Mutating a Minibinder Against a Campylobacterota Beta-Lactamase

A largely helical surface that mixes leucines with glutamines and charged residues poses a chemical problem: a binder must cover greasy side chains without stranding their polar neighbours. Here that surface belongs to a beta-lactamase from Campylobacterota, possibly a single domain of it, and the binder has 89 residues. All structures are computer models, and all outcomes are predictions drawn from them.

Target: METTMENANKAFNEERYDVSFAMFNALAKEGYTDAIYLVGRHYKEGYGVEADHEKAISIWKRASKRGSLDAQYALLEITQTTTQCCKG

Starting binder: SSAELRLRANKRMLRQLIKNKRADVKANGLDEMDSEEIADFRRKLDDLEAGIDGASAAEIAELIDQFLDLAIEFLKLLKKAEKARAAAQ

Here is the predicted structure of the unmutated complex.
Amino acid sequence: METTMENANKAFNEERYDVSFAMFNALAKEGYTDAIYLVGRHYKEGYGVEADHEKAISIWKRASKRGSLDAQYALLEITQTTTQCCKG
Amino acid sequence: SSAELRLRANKRMLRQLIKNKRADVKANGLDEMDSEEIADFRRKLDDLEAGIDGASAAEIAELIDQFLDLAIEFLKLLKKAEKARAAAQ
Repeated sequence: METTMENANKAFNEERYDVSFAMFNALAKEGYTDAIYLVGRHYKEGYGVEADHEKAISIWKRASKRGSLDAQYALLEITQTTTQCCKG
Repeated sequence: SSAELRLRANKRMLRQLIKNKRADVKANGLDEMDSEEIADFRRKLDDLEAGIDGASAAEIAELIDQFLDLAIEFLKLLKKAEKARAAAQ
């Protein structure tokens, strides 16, 4: 199966997350901004990889600087959910 | 356009996060401390908020990065305040 955004999205939609993670990583290395964003989603949710929010944030910062509005939204959303009041 | 709507939504959410962080400062009693660090932190939030209107997507990316740094700084200020309160006992 050729590593393209179309095939990576198909694997993701079929919940074959080990495949989609590998494909999106390869596409991200080629500079596909949407793939960078989607690698961050895999780390955020634990799709085919152990969940790691710090890694997701790091990756989404890269996509955001490349103009990904979805990555910007993801950064804002994850910050909102992780800055819950800690007052006991 | 769809992109313009998303950019406005991102700006709106960033404004809300800044507002929430100001509330966090007050809720943790940091506003009542006579501290240059707290005053400087509040100024950084104000400067960040002032930069949102008219910002491009690229500029918003930079402001989001700055906000994430401020969120980390806030946690450091909390730890410092906790240490100061413990020492005052």

The binder presents its first and third helices to the target. Each trial mutates the best design so far and is compared with it. Mutations are always in the binder and carry forward only where stated.

1. Problem: Is I64Y likely to hurt the interaction with the target? Solution: Yes, it is predicted to hurt badly. On the third helix, I64 rests against target Q72, L75 and L76. With tyrosine, no reliable complex emerges, which suggests that this spot cannot accommodate a large ring.

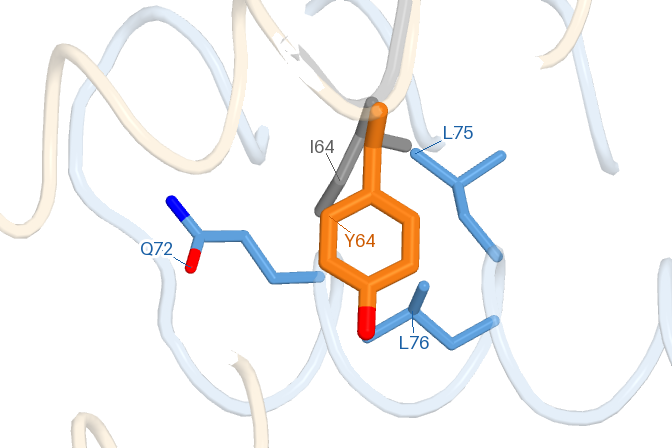
I64Y laid onto the earlier pose beside target Q72, L75 and L76, with the old side chain gray, the new one orange and target residues blue. Each close-up shows one of several predicted models, with close polar atoms joined by dashes; only those that persist from model to model count as bonds in the text.

2. Problem: Would the binder bind better or worse after L17F? Solution: Worse, by prediction. L17, on the first helix, lies against target L76 and Q80. Phenylalanine leaves the binder's placement uncertain, perhaps because a rigid ring fits this partly polar spot poorly.

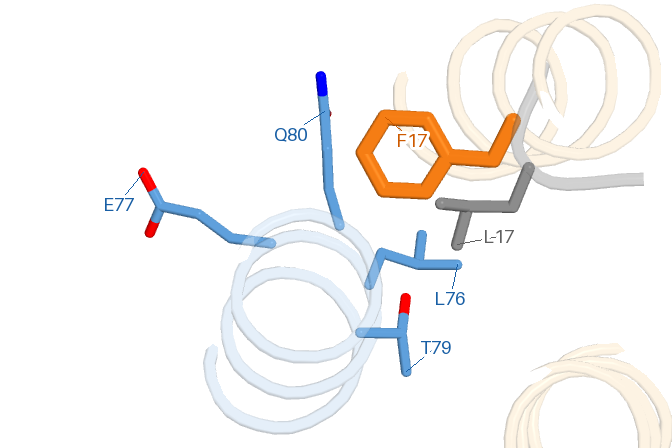
L17F with target L76, E77, T79 and Q80.

3. Problem: Indicate whether A3S+A61M raises, lowers or preserves binding. Solution: It lowers predicted binding. Binder position 3 loses its faint touch on target L69, and position 61 trades packing on target S64 for a graze of Q72. The binder shifts, gaining third-helix contacts but losing the hold of its R6 and N10 on target L69 and D70. Crowding by methionine is plausible, though neither mutation is tested alone.

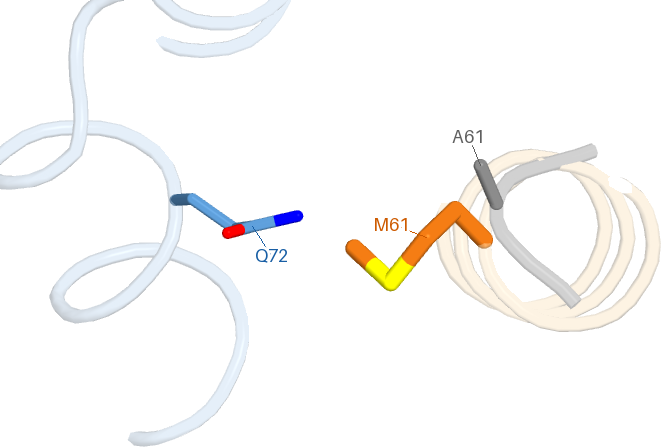
A61M near target Q72, with the old binder laid onto the new pose.

4. Problem: Is N10A likely to harm binding? Solution: Yes, severe harm is expected. N10, on the first helix, hydrogen-bonds to target Q72 and the backbone of L69 while nestling against Y73 and L76. Alanine cannot make those bonds, and the model finds no convincing arrangement, so the amide probably helps position the helix.

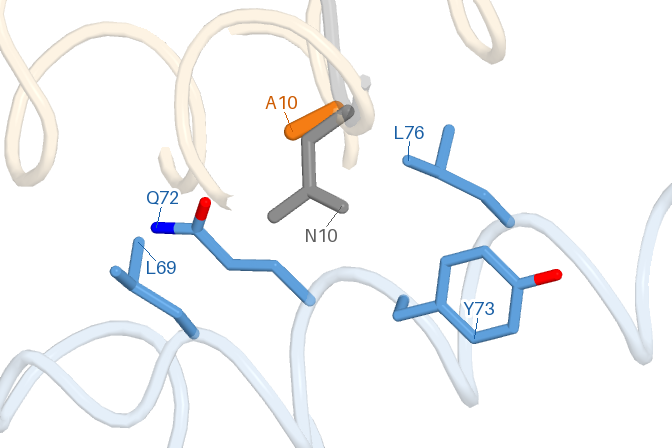
N10A laid onto the earlier pose, with target L69, Q72, Y73 and L76.

5. Problem: Is binding better or worse after L17N+A58K? Solution: Much better, as modelled, and this becomes the best design so far. Where leucine only packed, N17 hydrogen-bonds to target T79, Q80 and the backbone of L76, while still lying against Q80. Binder position 58 makes no lasting contact before or after. The new bonds are the likeliest explanation, but a contribution from K58 cannot be excluded.

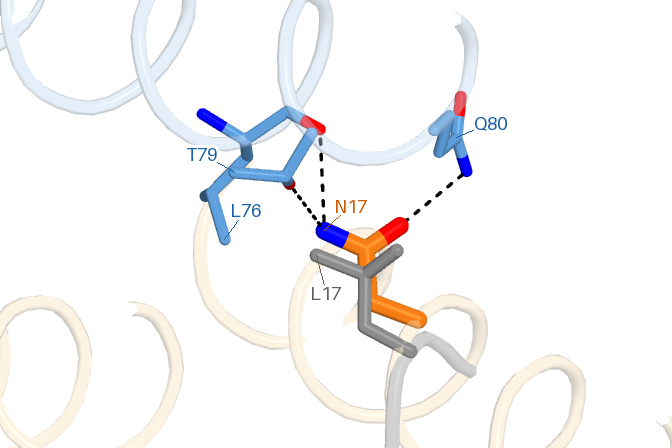
L17N with target L76, T79 and Q80.

6. Problem: Does N10D raise, lower or preserve binding? Solution: It lowers computed binding. The binder adopts a different pose, in which D10 has no stable partner. Aspartate matches asparagine in size but is charged and lacks the amide NH2, so it presumably cannot replace the bond to the target's L69 backbone.

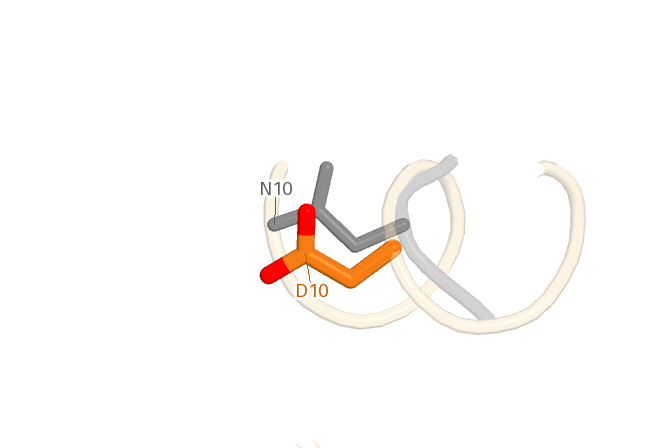
N10D with the old binder laid onto the new pose and no target residue close enough to draw.

7. Problem: Is L14M+N17D likely to hurt the interaction? Solution: No, predicted binding stays about the same. M14, on the first helix, covers target L76 as leucine did. D17 packs against target L76 and keeps the hydrogen bond to Q80, but loses those to T79 and the L76 backbone. A short polar side chain may be enough here. Neither mutation is kept.

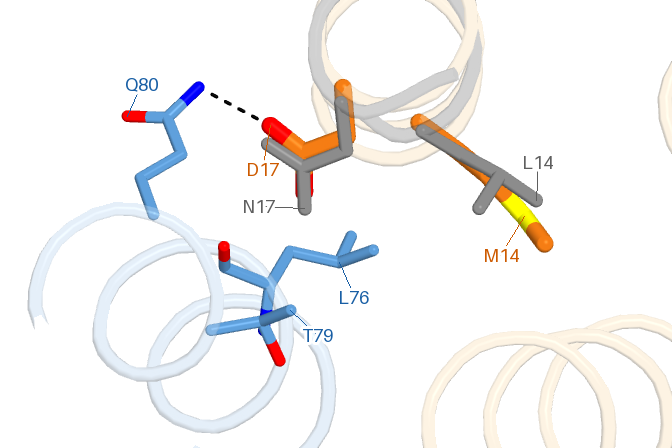
N17D and L14M with target L76, T79 and Q80.

8. Problem: Would the binder fare better or worse with N17I+A57S? Solution: Worse, the model suggests. I17 still touches target Q80 but forms no hydrogen bonds. Binder S57 retains its backbone bond to target Q72 and adds one from its side chain, and binder F67 reaches target T79. These gains apparently fail to offset the lost polar contacts at position 17.

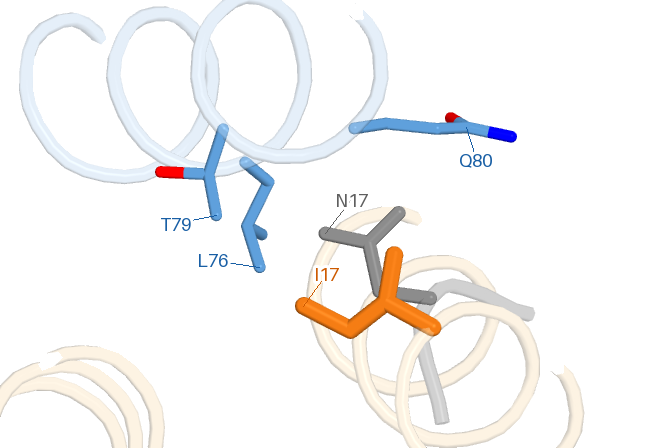
N17I with target L76, T79 and Q80.

9. Problem: Indicate whether L14W+L78M raises, lowers or preserves binding. Solution: It sharply lowers predicted binding. Binder L14 packs against target L76, whereas binder L78 has no regular partner. The variant yields no trustworthy complex. Tryptophan's bulk at the interface is the natural suspect, although the pairing leaves that unproven.

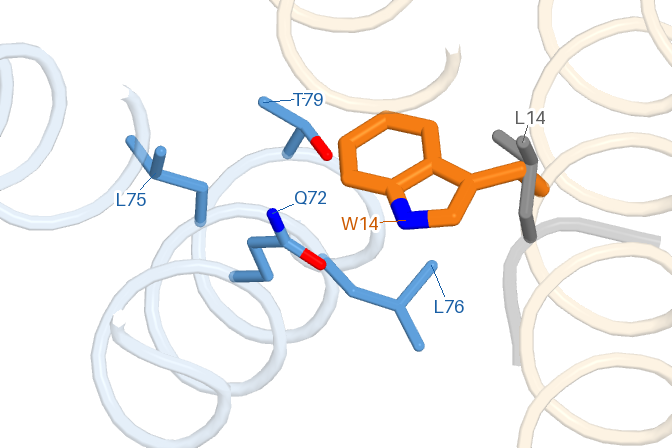
L14W with target Q72, L75, L76 and T79.

10. Problem: Is A57L likely to weaken the interaction? Solution: No, it is predicted to help, and it joins the best design so far. Position 57, on the third helix, keeps its backbone hydrogen bond to target Q72, and the longer side chain now reaches target G67 and L69. Glycine has no side chain, which probably leaves room for leucine to bury more surface.

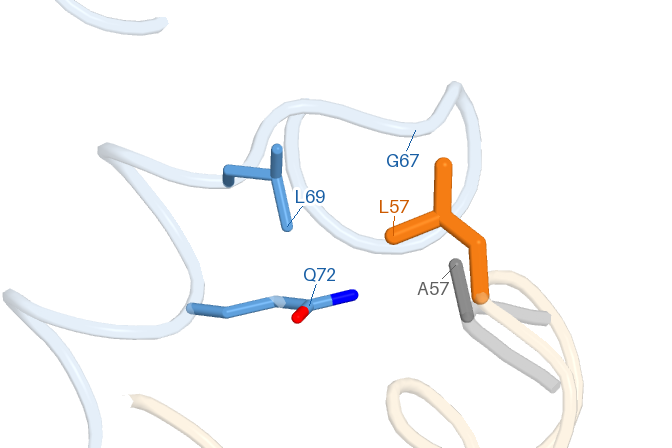
A57L with target G67, L69 and Q72.

11. Problem: Is binding better or worse after A3M+A61T? Solution: Much worse, by prediction. M3 makes no lasting contact, and T61 leaves target S64 and merely brushes Q72. The binder slides, gaining backbone bonds to target T79 and T81, while its R6 and N10 let go of target L69 and D70. As in trial 3, both alanines grow together, so either could be responsible.

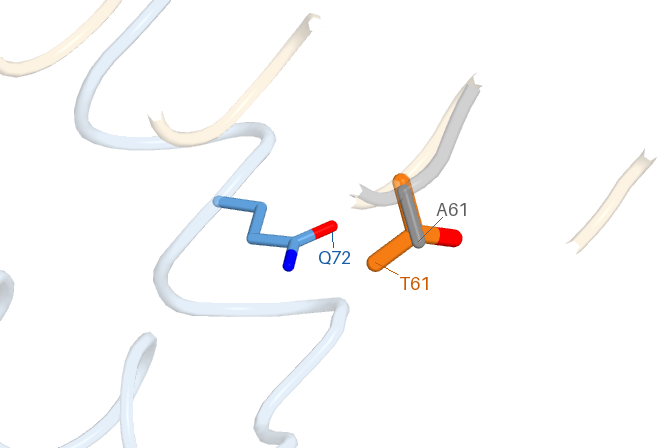
A61T near target Q72, with the old binder laid onto the new pose.

12. Problem: Does N10L raise, lower or preserve binding? Solution: It greatly lowers modelled binding. Leucine packs against target Q72 and Y73 but cannot hydrogen-bond. Binder L57 also loses target G67 and its bond to Q72, and binder D65 loses its salt bridge to target K65. Similar size without the polar groups seems insufficient.

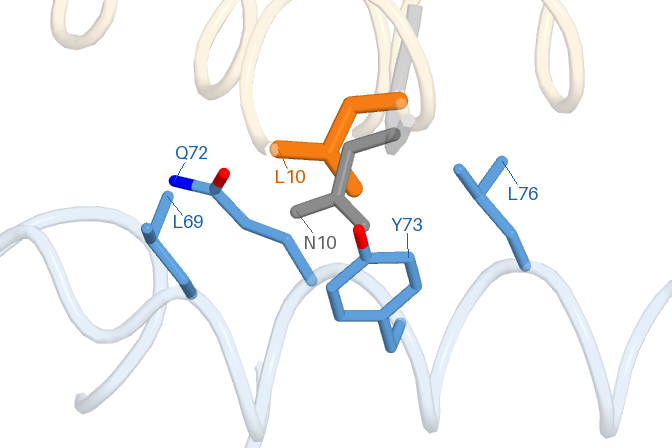
N10L with target L69, Q72, Y73 and L76.

13. Problem: Is R6F+I60K likely to hurt binding? Solution: Yes, a large loss is predicted. R6, on the first helix, lies along target L69 and forms a salt bridge with D70, while binder I60 only skims target Q72. The variant sits differently, with neither new residue engaged. Losing the salt bridge may explain this, as may placing a charge at position 60.

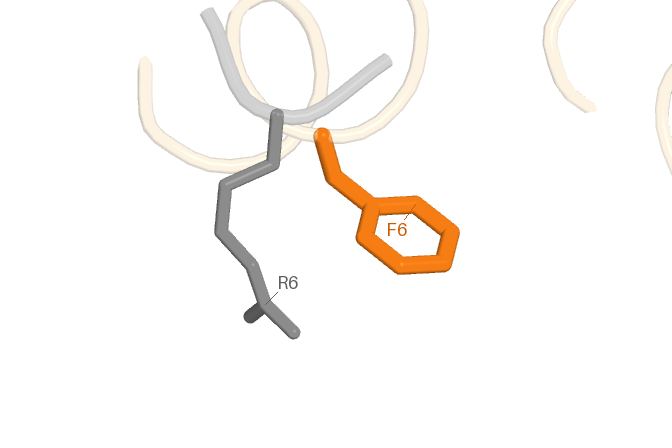
R6F with the old binder laid onto the new pose and no target residue close enough to draw.

14. Problem: Would the binder bind better or worse after N10I+L14Y? Solution: Worse, according to the model. Y14 still covers target L76, but I10 only packs against target Q72, without asparagine's hydrogen bonds. Binder L57 loses target L69 and its bond to Q72. This echoes N10L, though tyrosine's share cannot be separated.

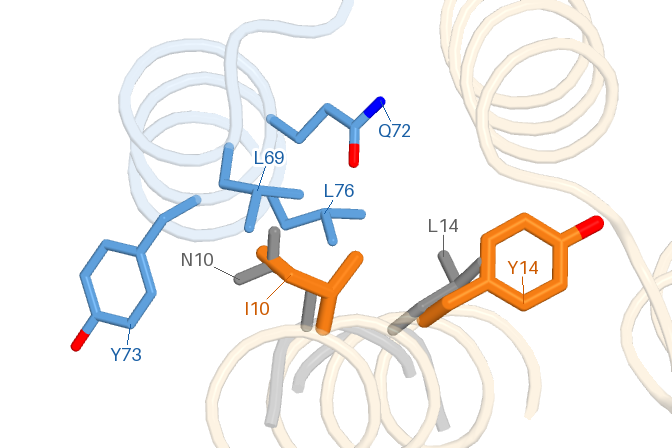
N10I and L14Y with target L69, Q72, Y73 and L76.

15. Problem: Indicate whether I60F+L75E raises, lowers or preserves binding. Solution: It raises predicted binding, and both mutations enter the best design so far. On the third helix, F60 packs against target Q72 and L76, where isoleucine hardly reached Q72. Binder position 75 gives up a marginal touch on target K87. The ring plausibly fills spare space, but its effect is not isolated.

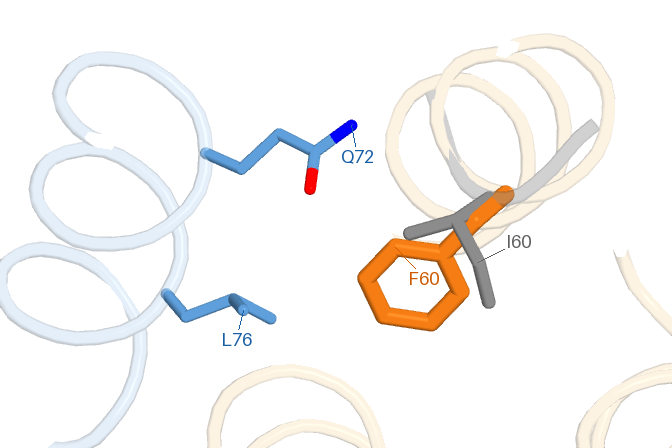
I60F with target Q72 and L76.

16. Problem: Is A27Q+I64Y likely to damage the interaction? Solution: Yes, heavy damage is expected. Binder A27 has no steady partner, while I64 sits against target Q72, L75 and L76. Again no dependable complex appears. Since I64Y alone does this in trial 1, tyrosine is the probable cause.

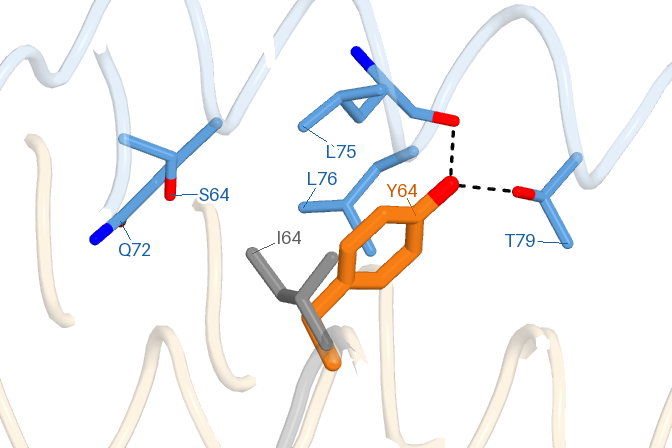
I64Y with target S64, Q72, L75, L76 and T79.

17. Problem: Is binding better or worse after L57I? Solution: Neither, it is predicted to be similar. Isoleucine preserves the packing on target G67 and L69 and the backbone bond to Q72, so the branching pattern seems to matter little. Leucine stays.

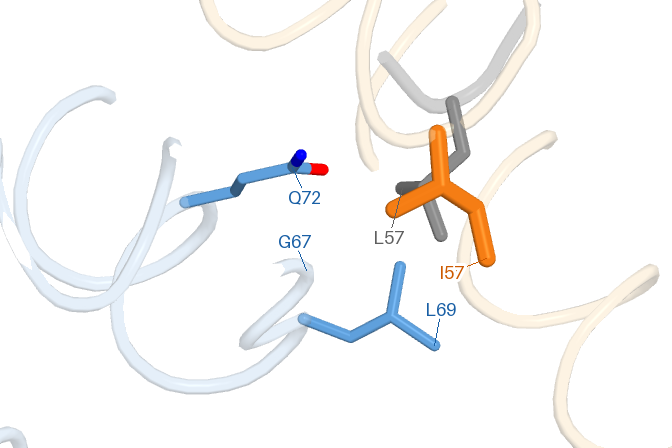
L57I with target G67, L69 and Q72.

18. Problem: Does R6N+N10Q raise, lower or preserve binding? Solution: It lowers computed binding steeply. N6 loses target L69 and D70. Q10 touches target L76 but makes none of asparagine's hydrogen bonds, perhaps because the extra carbon misplaces its amide. Binder L57 and F60 also lose packing. Either mutation could drive the decline.

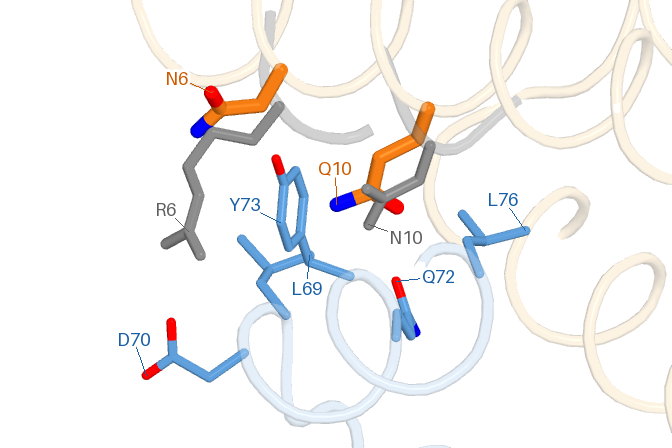
N10Q and R6N with target L69, D70, Q72, Y73 and L76.

19. Problem: Is R8Q+A71V likely to hurt binding? Solution: No, predicted binding is about unchanged. Binder position 8 stays out of steady contact, while V71, on the third helix, gains packing against target T79. The contacts do not explain why this brings no benefit. Neither mutation is kept.

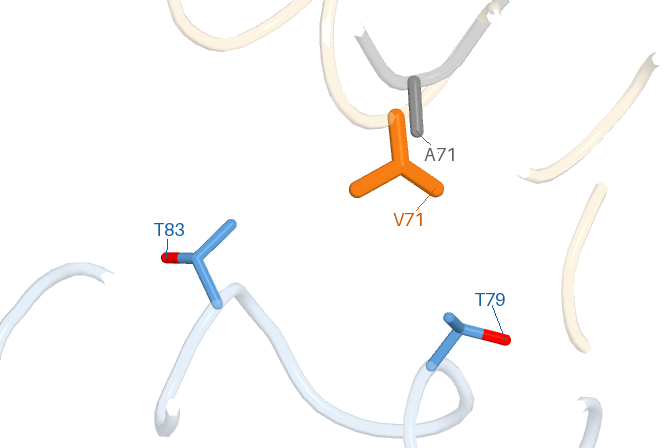
A71V with target T79 and T83.

The best design overall comes from trial 15 and carries L17N+A57L+A58K+I60F+L75E. It is predicted to bind far better than the start, with a confidently modelled interface.

Final binder: SSAELRLRANKRMLRQNIKNKRADVKANGLDEMDSEEIADFRRKLDDLEAGIDGASLKEFAELIDQFLDLAIEFEKLLKKAEKARAAAQ

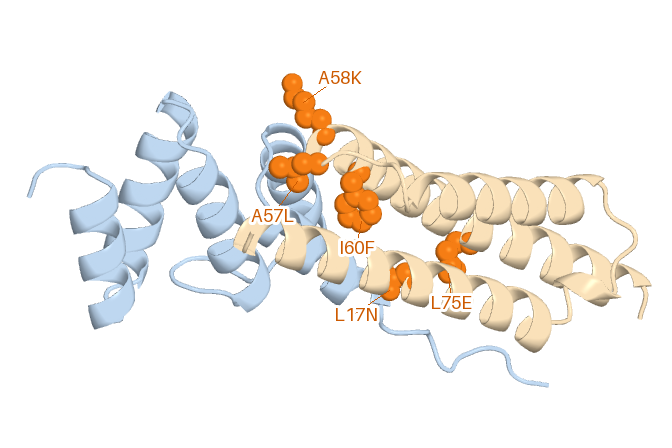
The whole final complex, with the target pale blue, the binder pale orange and side chains that differ from the start as orange spheres.

For this target, the predictions favor hydrophobic cover around its L76, flanked by well-placed polar groups. On the binder's first helix, they favor asparagine at 10, bonding to target Q72 and the L69 backbone, and a short polar residue, asparagine or possibly aspartate, at 17 near target Q80. Arginine at 6 pairs with target D70, while M13 and a leucine or methionine at 14 cover target L76.

On the third helix, they favor leucine or isoleucine at 57 against target G67 and L69, probably phenylalanine at 60, and isoleucine at 64. Binder E62 and D65 pair with target K65, and binder L68 packs against target K61 and T79, though these positions are never varied.

The predictions argue against replacing the binder's N10, putting tyrosine at 64 or making 17 hydrophobic. With less certainty, because the mutations come in pairs, they also discourage replacing R6, placing large rings at 14 and enlarging A3 and A61 together.